# Substitutions in a minibinder against a Helicobacter BcgI alpha chain-like protein

The target is the restriction enzyme BcgI alpha chain-like protein from Helicobacter.

Target sequence, possibly a single domain of the protein: MQLGGIFEVFKPTKHSHQKRLLPTEPKEGYIPAITCTTQNNGIACYMPKEGALVLENMISVGANGDAPAFYQPREFALLQDCYALKFKGKELNRLQYLFLVVCLNKVLAKFNWNNKSGWAKVSQEKILLPFAKNGEIAFEVIEVFIRELQAERLRELQAYLKVTGLEDTMLTPEEAHALNIFTNYFVWKSGGGGGGETF

Starting sequence of the 76-residue minibinder: SSADERIKARLAEMLREEGVDEDDIQEHVEHAMEVRILGPLVREIISYADQGDYEGAKAALRAFLDEAAQAIKDRQ

Here is the predicted structure of the unmutated complex.
């Protein structure tokens, strides 16, 4: 499926801000400003929230060659040399967007500064996504898998802390309890003996 | 790890049951494995603690728990 059919695009709006004059650290009344940088999740500086096109919970893409896509979980603005992509048709959660970012970055790998990743070119590219028989992306299966992997990583950490005697030193009682609950509740539906996927 | 291989095999089976194109299943599994997850951070925490840098381990652990809490909220 072509990317132009999957995502709504947002482009930088006109503004008079100069990147060199903007703060590079968080500042009250300022939000992250995206460019084509490959560092810091695409955040180059911070710009005033007042008067900005404020975006959130979507993908940012650098438009200058070797720029990756990043998931932006919080409020941000587009400064220059970038655009943002929002999934059409429904609101997606963090795990769903993180999966789409991985898939999108496989497509973006063919672009470079001599063949830049502007939306006009990128929107015509096809993306490999797990379409189920009903024609929808199999997001629920992907999310269960990601949560099971997260639970496995947390079990590894919990085992490490117990073996080393660091659990009580490094975790509050509430954190230790939360970790234990999280690692015990994620199972695949087909035969899981645990609680399930809820908190 | 063997747990990871088991979990990957279950994803492949579930994608197959959903009717996802068989020729693409392994690539989808690889893409899902690449989603930013807690594994590299967990290994970083262990590395700090192995070096005796317990303040570094604690800082990374709190960042890790904050990420886990956000992941739970993302389930709605």
């Amino acid at each position: 499926m072509q990317l132009g059919g999957i995502f709504e695009v947002f482009k930088p709006t006109k503004h008079s801000h100069q990147k060199r004059l903007l703060p590079t650290e968080p500042k009250e009344g300022y939000i992250p400003a995206i460019t084509c940088t490959t560092q810091n999740n695409g955040i180059a500086c911070y710009m005033p929230k007042e008067g900005a096109l404020v975006l959130e919970n979507m993908i940012s893409v650098g438009a200058n060659g070797d720029a990756p896509a990043f998931y932006q979980p919080r409020e941000f603005a587009l400064l220059q040399d970038c655009y943002a992509l929002k999934f059409k048709g429904k609101e997606l959660n963090r795990l769903q967007y993180l999966f789409l970012v991985v898939c999108l970055n496989k497509v973006l790998a063919k672009f470079n500064w001599n063949n830049k990743s502007g939306w006009a070119k990128v929107s015509q590219e096809k993306i490999l996504l797990p379409f189920a028989k009903n024609g929808e992306i199999a997001f629920e299966v992907i999310e269960v898998f990601i949560r099971e992997l997260q639970a496995e990583r947390l079990r590894e950490l919990q085992a490490y802390l117990k073996v080393t005697g660091l659990e009580d030193t490094m975790l509050t009682p509430e954190e230790a309890h939360a970790l234990n609950i999280f690692t015990n509740y994620f199972v695949w539906k087909s035969g899981g003996g645990g609680g399930g996927e809820t908190f | 790890s063997s747990a990871d291989e088991r979990i990957k095999a279950r994803l492949a089976e579930m994608l197959r049951e959903e009717g996802v194109d068989e020729d693409d299943i392994q690539e989808h599994v690889e893409h899902a494995m690449e989603v930013r997850i807690l594994g590299p951070l967990v290994r970083e925490i262990i590395s700090y603690a192995d070096q005796g840098d317990y303040e570094g381990a604690k800082a990374a652990l709190r960042a890790f728990l904050d990420e886990a809490a956000q992941a739970i909220k993302d389930r709605q």

All structures and binding effects described here are predicted by computation, and none has been measured in a laboratory.

## 1. A71M+R75D

A71M+R75D scores far above the starting design. Both positions lie in the binder's fourth helix. A71 only grazes target R94, whereas the longer methionine lies against R94 and the target's aromatic F182, Y185 and F186. Binder R75 holds a positive charge near target R147; aspartate removes that unfavorable pairing, forms a salt bridge with target R94 and hydrogen-bonds to Y185. Binder I37 also gains contact with target F186.

Nonpolar packing and charge matching are both plausible contributors, but this trial cannot divide the credit. The pair is carried forward, and this design becomes the current lead.

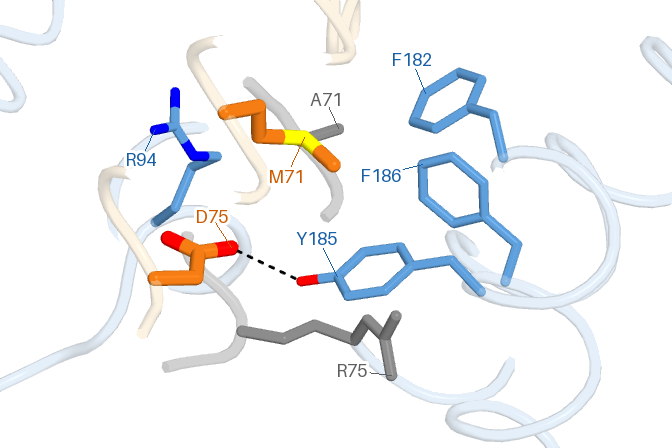
A71M+R75D with the old binder laid onto the new pose, showing old side chains in gray, new ones in orange and target R94, F182, Y185 and F186 in blue. Each close-up shows one of several predicted models, with close polar atoms joined by dashes; a bond that most other predictions lack is treated as absent in the text.

## 2. V20T

V20T is strongly disfavored by the calculation, so the current lead keeps valine. From the loop between the binder's first two helices, V20 rests against target P130. Threonine has nearly the same shape but swaps a methyl group for a hydroxyl. It loses P130 and only brushes target F131, while the binder shifts and its D24 and A32 part from target L128 and F99, respectively. This small nonpolar contact may help seat the neighboring helix.

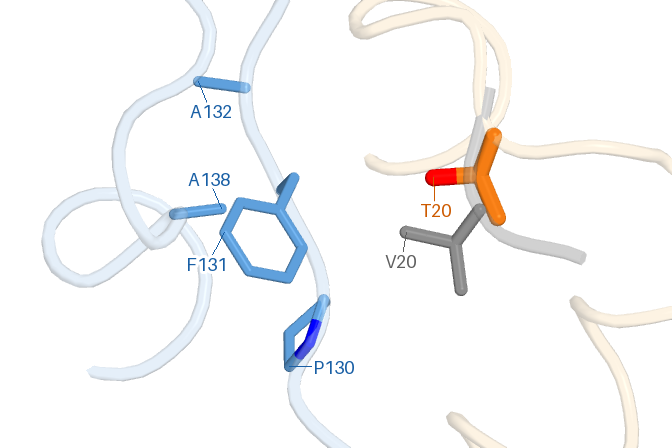
V20T beside target P130, F131, A132 and A138.

## 3. H31N

H31N scores about level with the current lead and is not kept. In the binder's second helix, histidine lies against target V102, C103 and K106. Asparagine preserves the contacts with V102 and C103 and hydrogen-bonds to K106, so a smaller polar side chain appears able to stand in for the ring.

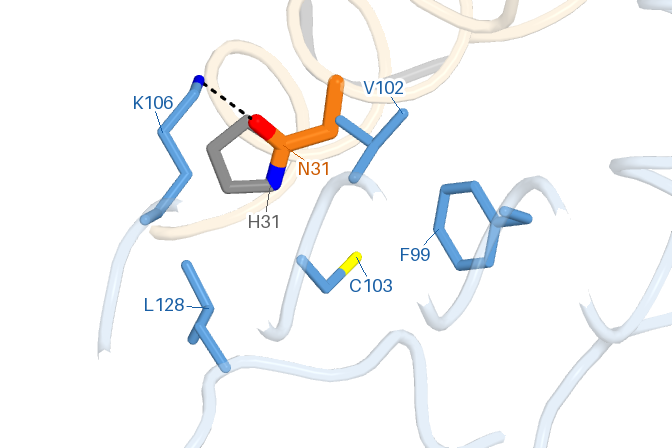
H31N with target F99, V102, C103, K106 and L128.

## 4. I7N

The calculation is essentially indifferent to I7N, and isoleucine stays. This first-helix residue meets target F145, E148 and E152. Asparagine still reaches F145, touches target L149 and hydrogen-bonds to E152. Replacing a hydrophobic interface residue with a polar one is often costly, but here the hydrogen bond may offset the lost nonpolar surface.

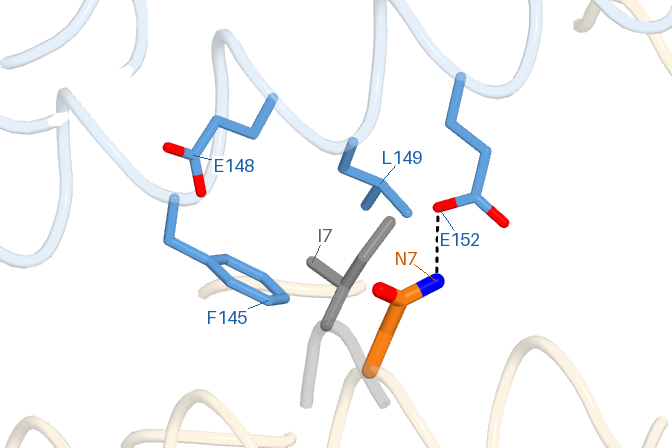
I7N among target F145, E148, L149 and E152.

## 5. I37S+L65K

I37S+L65K scores below the current lead, and neither substitution is carried forward. I37, in the binder's third helix, contacts target L95, I146, Q150 and F186, while serine makes only glancing contact with Q150. In the fourth helix, L65 lies against target E175 and L179; lysine adds a salt bridge to E175 but gives up L179.

Both substitutions sacrifice nonpolar packing, and the new contacts apparently do not compensate. Either or both could be responsible.

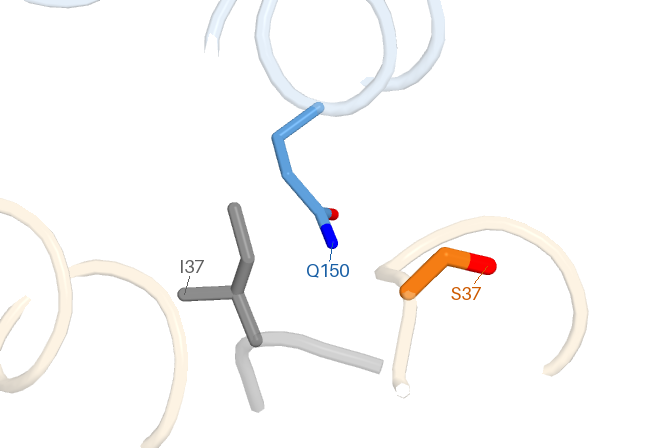
I37S near target Q150, with the old binder laid onto the new pose.

## 6. V20A

With V20A, the design scores far below the current lead and is set aside. Alanine loses valine's contact with target P130 and finds no consistent partner. Nearby, binder E18 loses its backbone-to-backbone hydrogen bond with target K133, though it bonds to that backbone in another way.

Threonine offers valine's size with added polarity, and alanine is nonpolar but shorter. Together they suggest that this loop position needs both reach and hydrophobicity.

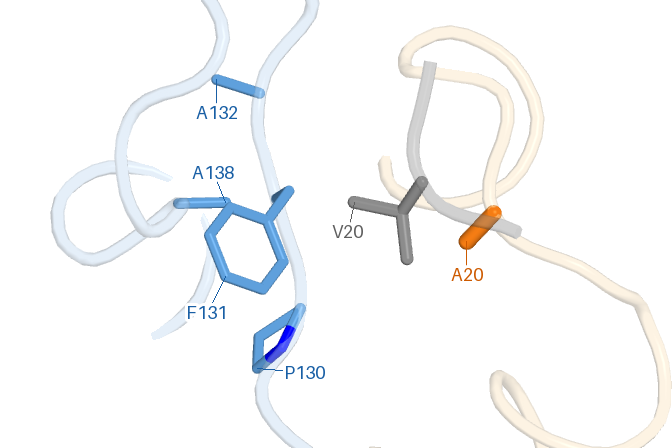
V20A beside target P130, F131, A132 and A138.

## 7. H28L

H28L leaves the prediction about unchanged and is not adopted. From the binder's second helix, histidine and leucine both lie along the target loop formed by L128, L129 and P130. Covering this nonpolar stretch does not seem to require histidine's ring or its capacity for hydrogen bonding.

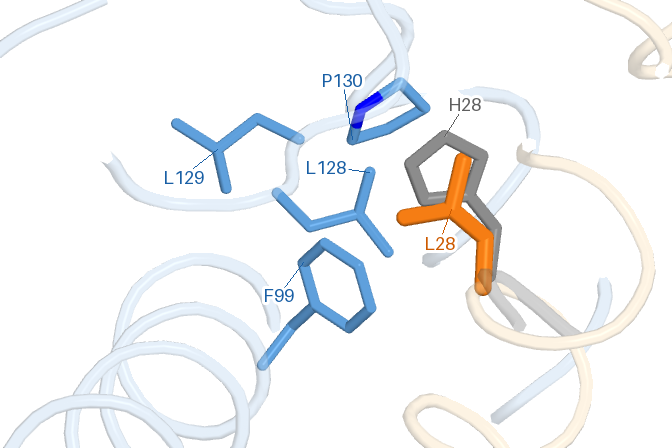
H28L with target F99, L128, L129 and P130.

## 8. E27R

E27R is neither favored nor disfavored, and the current lead retains glutamate. Either side chain at this second-helix position leans on target L128. A leucine has no charge to complement, so the contact probably uses the methylene groups that glutamate and arginine share, which would explain why reversing the charge matters little.

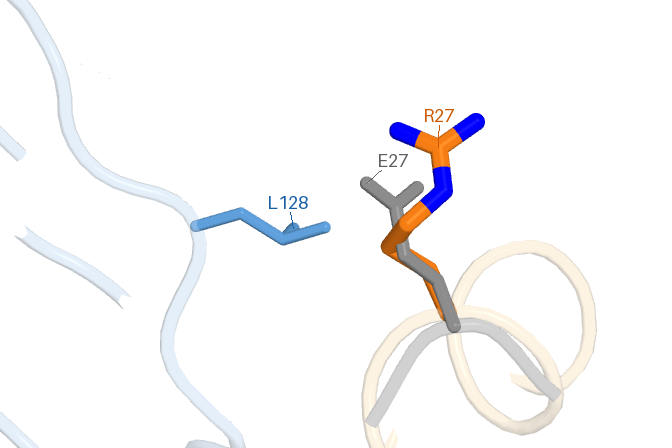
E27R next to target L128.

## 9. D4T

D4T scores on a par with the current lead and is left behind. Near the start of the binder's first helix, D4 forms a salt bridge with target R153 but also sits close to the negative E156. Threonine loses both interactions and merely skims target L149. Removing an attraction together with a repulsion may leave little net effect.

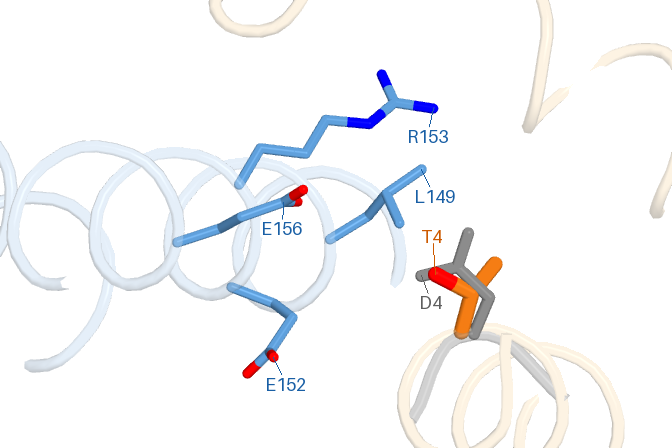
D4T with target L149, E152, R153 and E156.

## 10. A32V+L65Q

A32V+L65Q is disfavored by the calculation, so the current lead stands. In the binder's second helix, A32 fits against target F99 and F145. The bulkier valine keeps F99 but trades F145 for I142, and contacts along the binder's first helix rearrange. Glutamine at binder position 65 hydrogen-bonds to the backbone of target E175 and touches F182, but loses leucine's contact with L179.

Both polar replacements for L65 thus lose L179 in designs that score lower. That hints at a preference for leucine, although each comes with another substitution that could explain the drop.

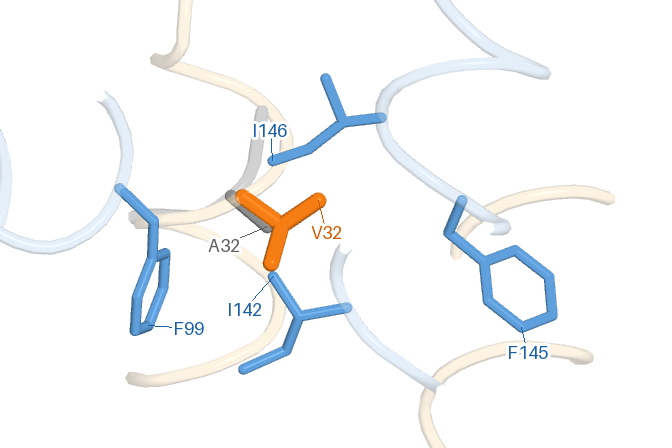
A32V among target F99, I142, F145 and I146.

## 11. M71E

M71E scores below the current lead, and methionine is retained. In the fourth helix, M71 spans target R94, F182, Y185 and F186. Glutamate makes a salt bridge with R94 and still touches F186, but no longer meets F182 or Y185.

Since this substitution comes alone, it shows that the predictions prefer methionine to glutamate here. A flexible nonpolar chain probably suits the aromatic patch better than a carboxylate, which is costly to draw out of water.

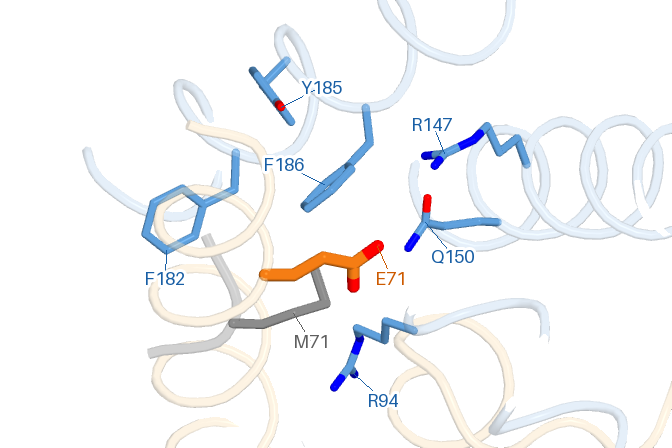
M71E with target R94, R147, Q150, F182, Y185 and F186.

## 12. R43E

R43E makes no appreciable difference and is not kept. In the binder's third helix, R43 forms a salt bridge with target E156 while lying against the positively charged R153. Glutamate might be expected to pair with R153, but it holds no lasting contact with the target. As at binder position 4, a helpful and an unhelpful interaction vanish together and may cancel.

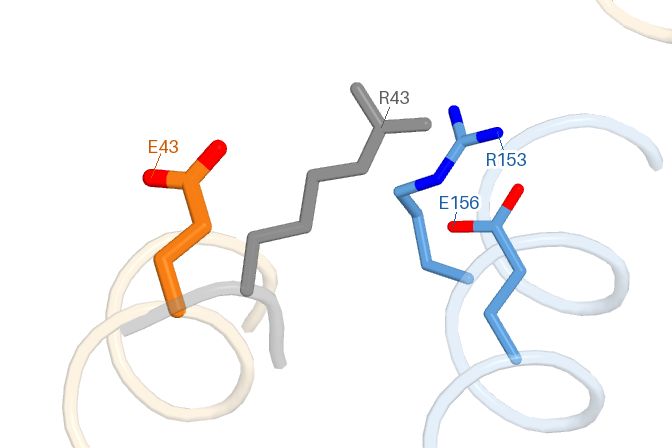
R43E near target R153 and E156.

## 13. K8F

The calculation disfavors K8F, leaving lysine in the current lead. Both residues contact target F145 from the binder's first helix, so the local contacts do not explain the result. Elsewhere, binder M33 loses target L149 and binder I37 loses target I146. The rigid ring may disturb neighboring packing, but that is a tentative reading.

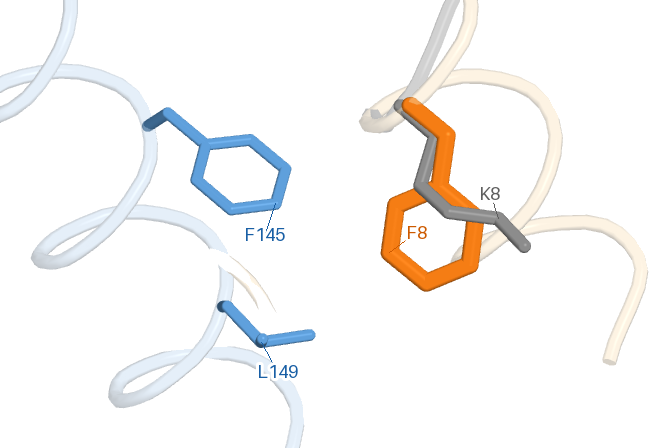
K8F beside target F145 and L149.

## 14. R36D

R36D is favored by the calculation and joins A71M+R75D in the current lead. In the loop between the binder's second and third helices, arginine has only marginal contact with target L98. Aspartate settles against target L149 and R153 and forms a salt bridge with R153.

The surrounding interface adjusts: binder L38 gains target R153, while binder I37 loses target L95, I146 and F186. That the design improves despite those losses suggests that a negative charge is well placed beside this target arginine.

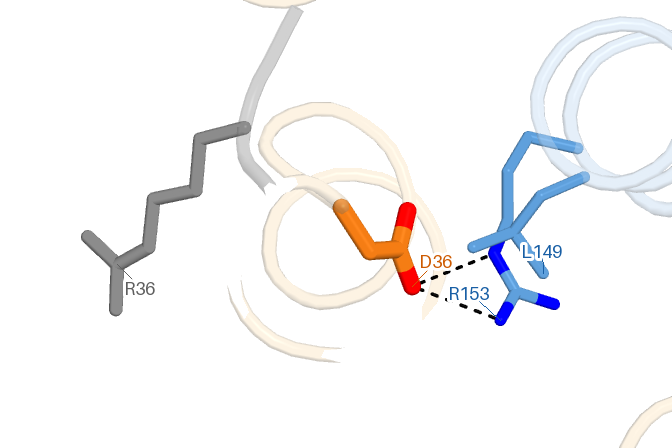
R36D with target L149 and R153.

## 15. D36A+D50N

D36A+D50N scores far below the current lead, which keeps both aspartates. Alanine in the binder loop still touches target L149 but loses R153 and its salt bridge. In the third helix, asparagine preserves D50's hydrogen bond to target Y160, though not its packing against that residue.

The lost salt bridge is the likelier cause, in keeping with trial 14. However, D36A is not tested alone, so D50N may share responsibility.

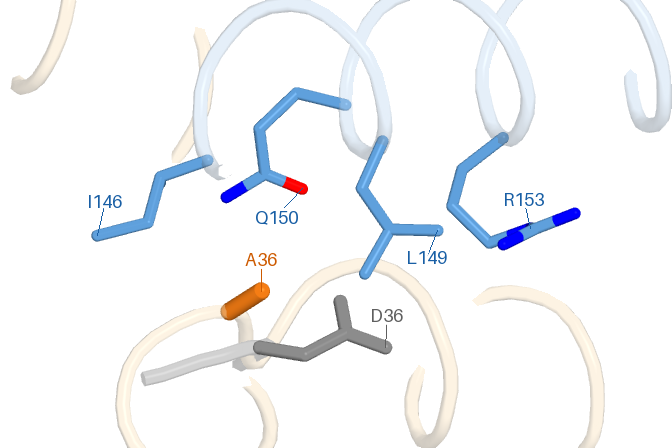
D36A with target I146, L149, Q150 and R153.

## 16. I7Y

I7Y scores roughly even with the current lead and is not carried forward. Tyrosine keeps isoleucine's contacts with target F145, E148, L149 and E152 and adds a hydrogen bond to E152. Along the same helix, binder A3 loses its packing with E152, as does R10 with E148. Taken with I7N, this suggests that the mixed nonpolar and acidic surface accommodates quite different side chains.

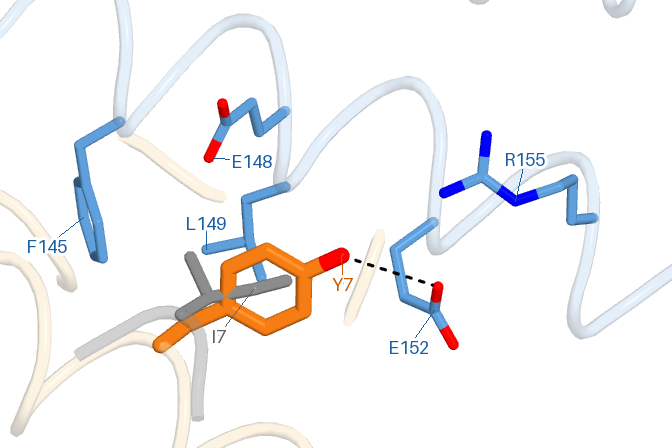
I7Y among target F145, E148, L149, E152 and R155.

## 17. D24E+A57Q

The outcome for D24E+A57Q is about neutral, and neither substitution is retained. In the binder's second helix, glutamate meets target L128 as aspartate does. In the fourth, glutamine keeps alanine's contact with target M170 and adds a hydrogen bond to target Y160. Meanwhile, Y160 loses its hydrogen bond with binder D50 and its contact with binder A49, so the tyrosine may simply be exchanging partners.

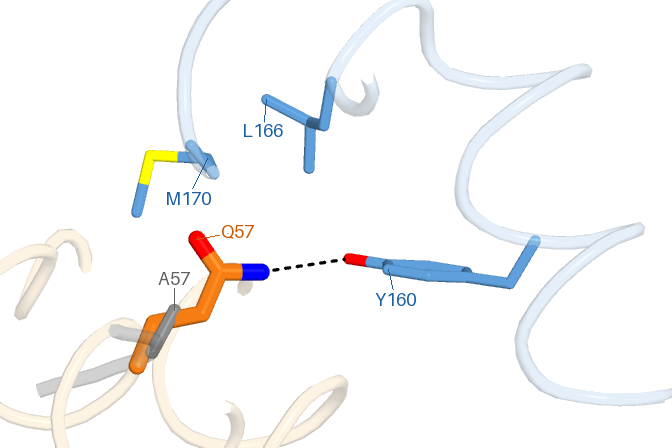
A57Q with target Y160, L166 and M170.

## 18. H28F

H28F scores much like the current lead, so histidine remains. Phenylalanine covers the same target residues, L128, L129 and P130, from the binder's second helix. With histidine, leucine and phenylalanine all comparable, extra hydrophobicity seems to add little once this loop is covered.

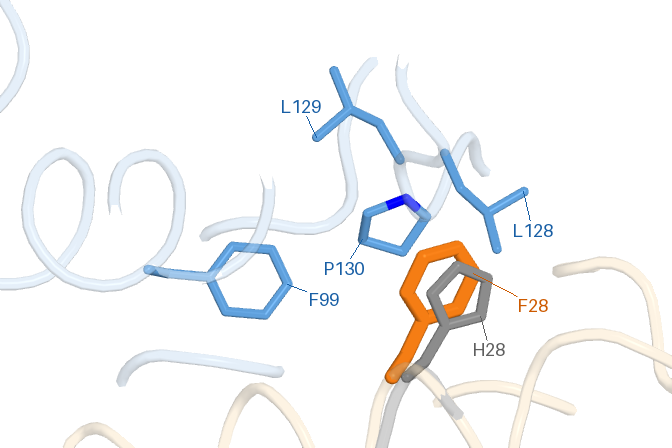
H28F with target F99, L128, L129 and P130.

## The final design and what the target wants

The best design overall is that of trial 14, carrying R36D+A71M+R75D. It scores far above the start, and its interface is predicted with confidence.

Final sequence: SSADERIKARLAEMLREEGVDEDDIQEHVEHAMEVDILGPLVREIISYADQGDYEGAKAALRAFLDEAAQMIKDDQ

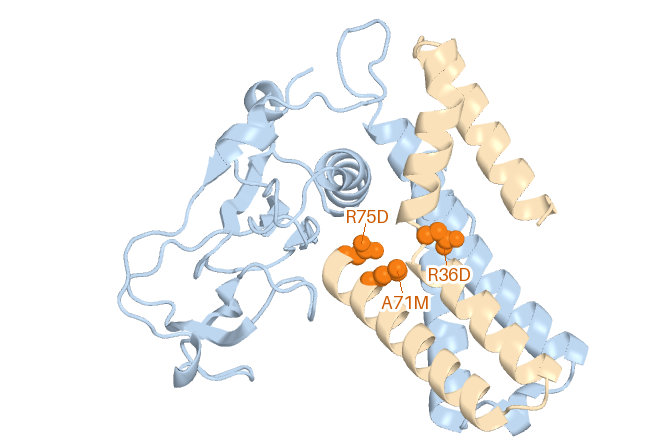
The whole final complex, with the target in pale blue, the binder in pale orange and the side chains of R36D+A71M+R75D as orange spheres.

The predictions favor acidic binder residues facing the target's arginines: D36 beside R153, and D75 beside R94 and R147. The evidence for D36 is direct, whereas D75 is tested only together with M71.

They also favor nonpolar side chains of suitable reach, most clearly binder V20 against target P130 and binder M71 at the aromatic patch around target F186. Keeping binder L65 against target L179, a small A32 against target F99 and F145, a hydrophobic I37, and D50 against target Y160 is prudent, though supported only by paired substitutions. Binder positions 4, 7, 24, 27, 28, 31, 43 and 57 tolerate the alternatives tried without clear gain.

The predictions argue against shortening V20 or making it polar, placing phenylalanine at binder position 8, and exchanging the packing of M71 for a salt bridge. They favor adding complementary charge where the binder has a weak or mismatched contact, while preserving the nonpolar side chains that already fit.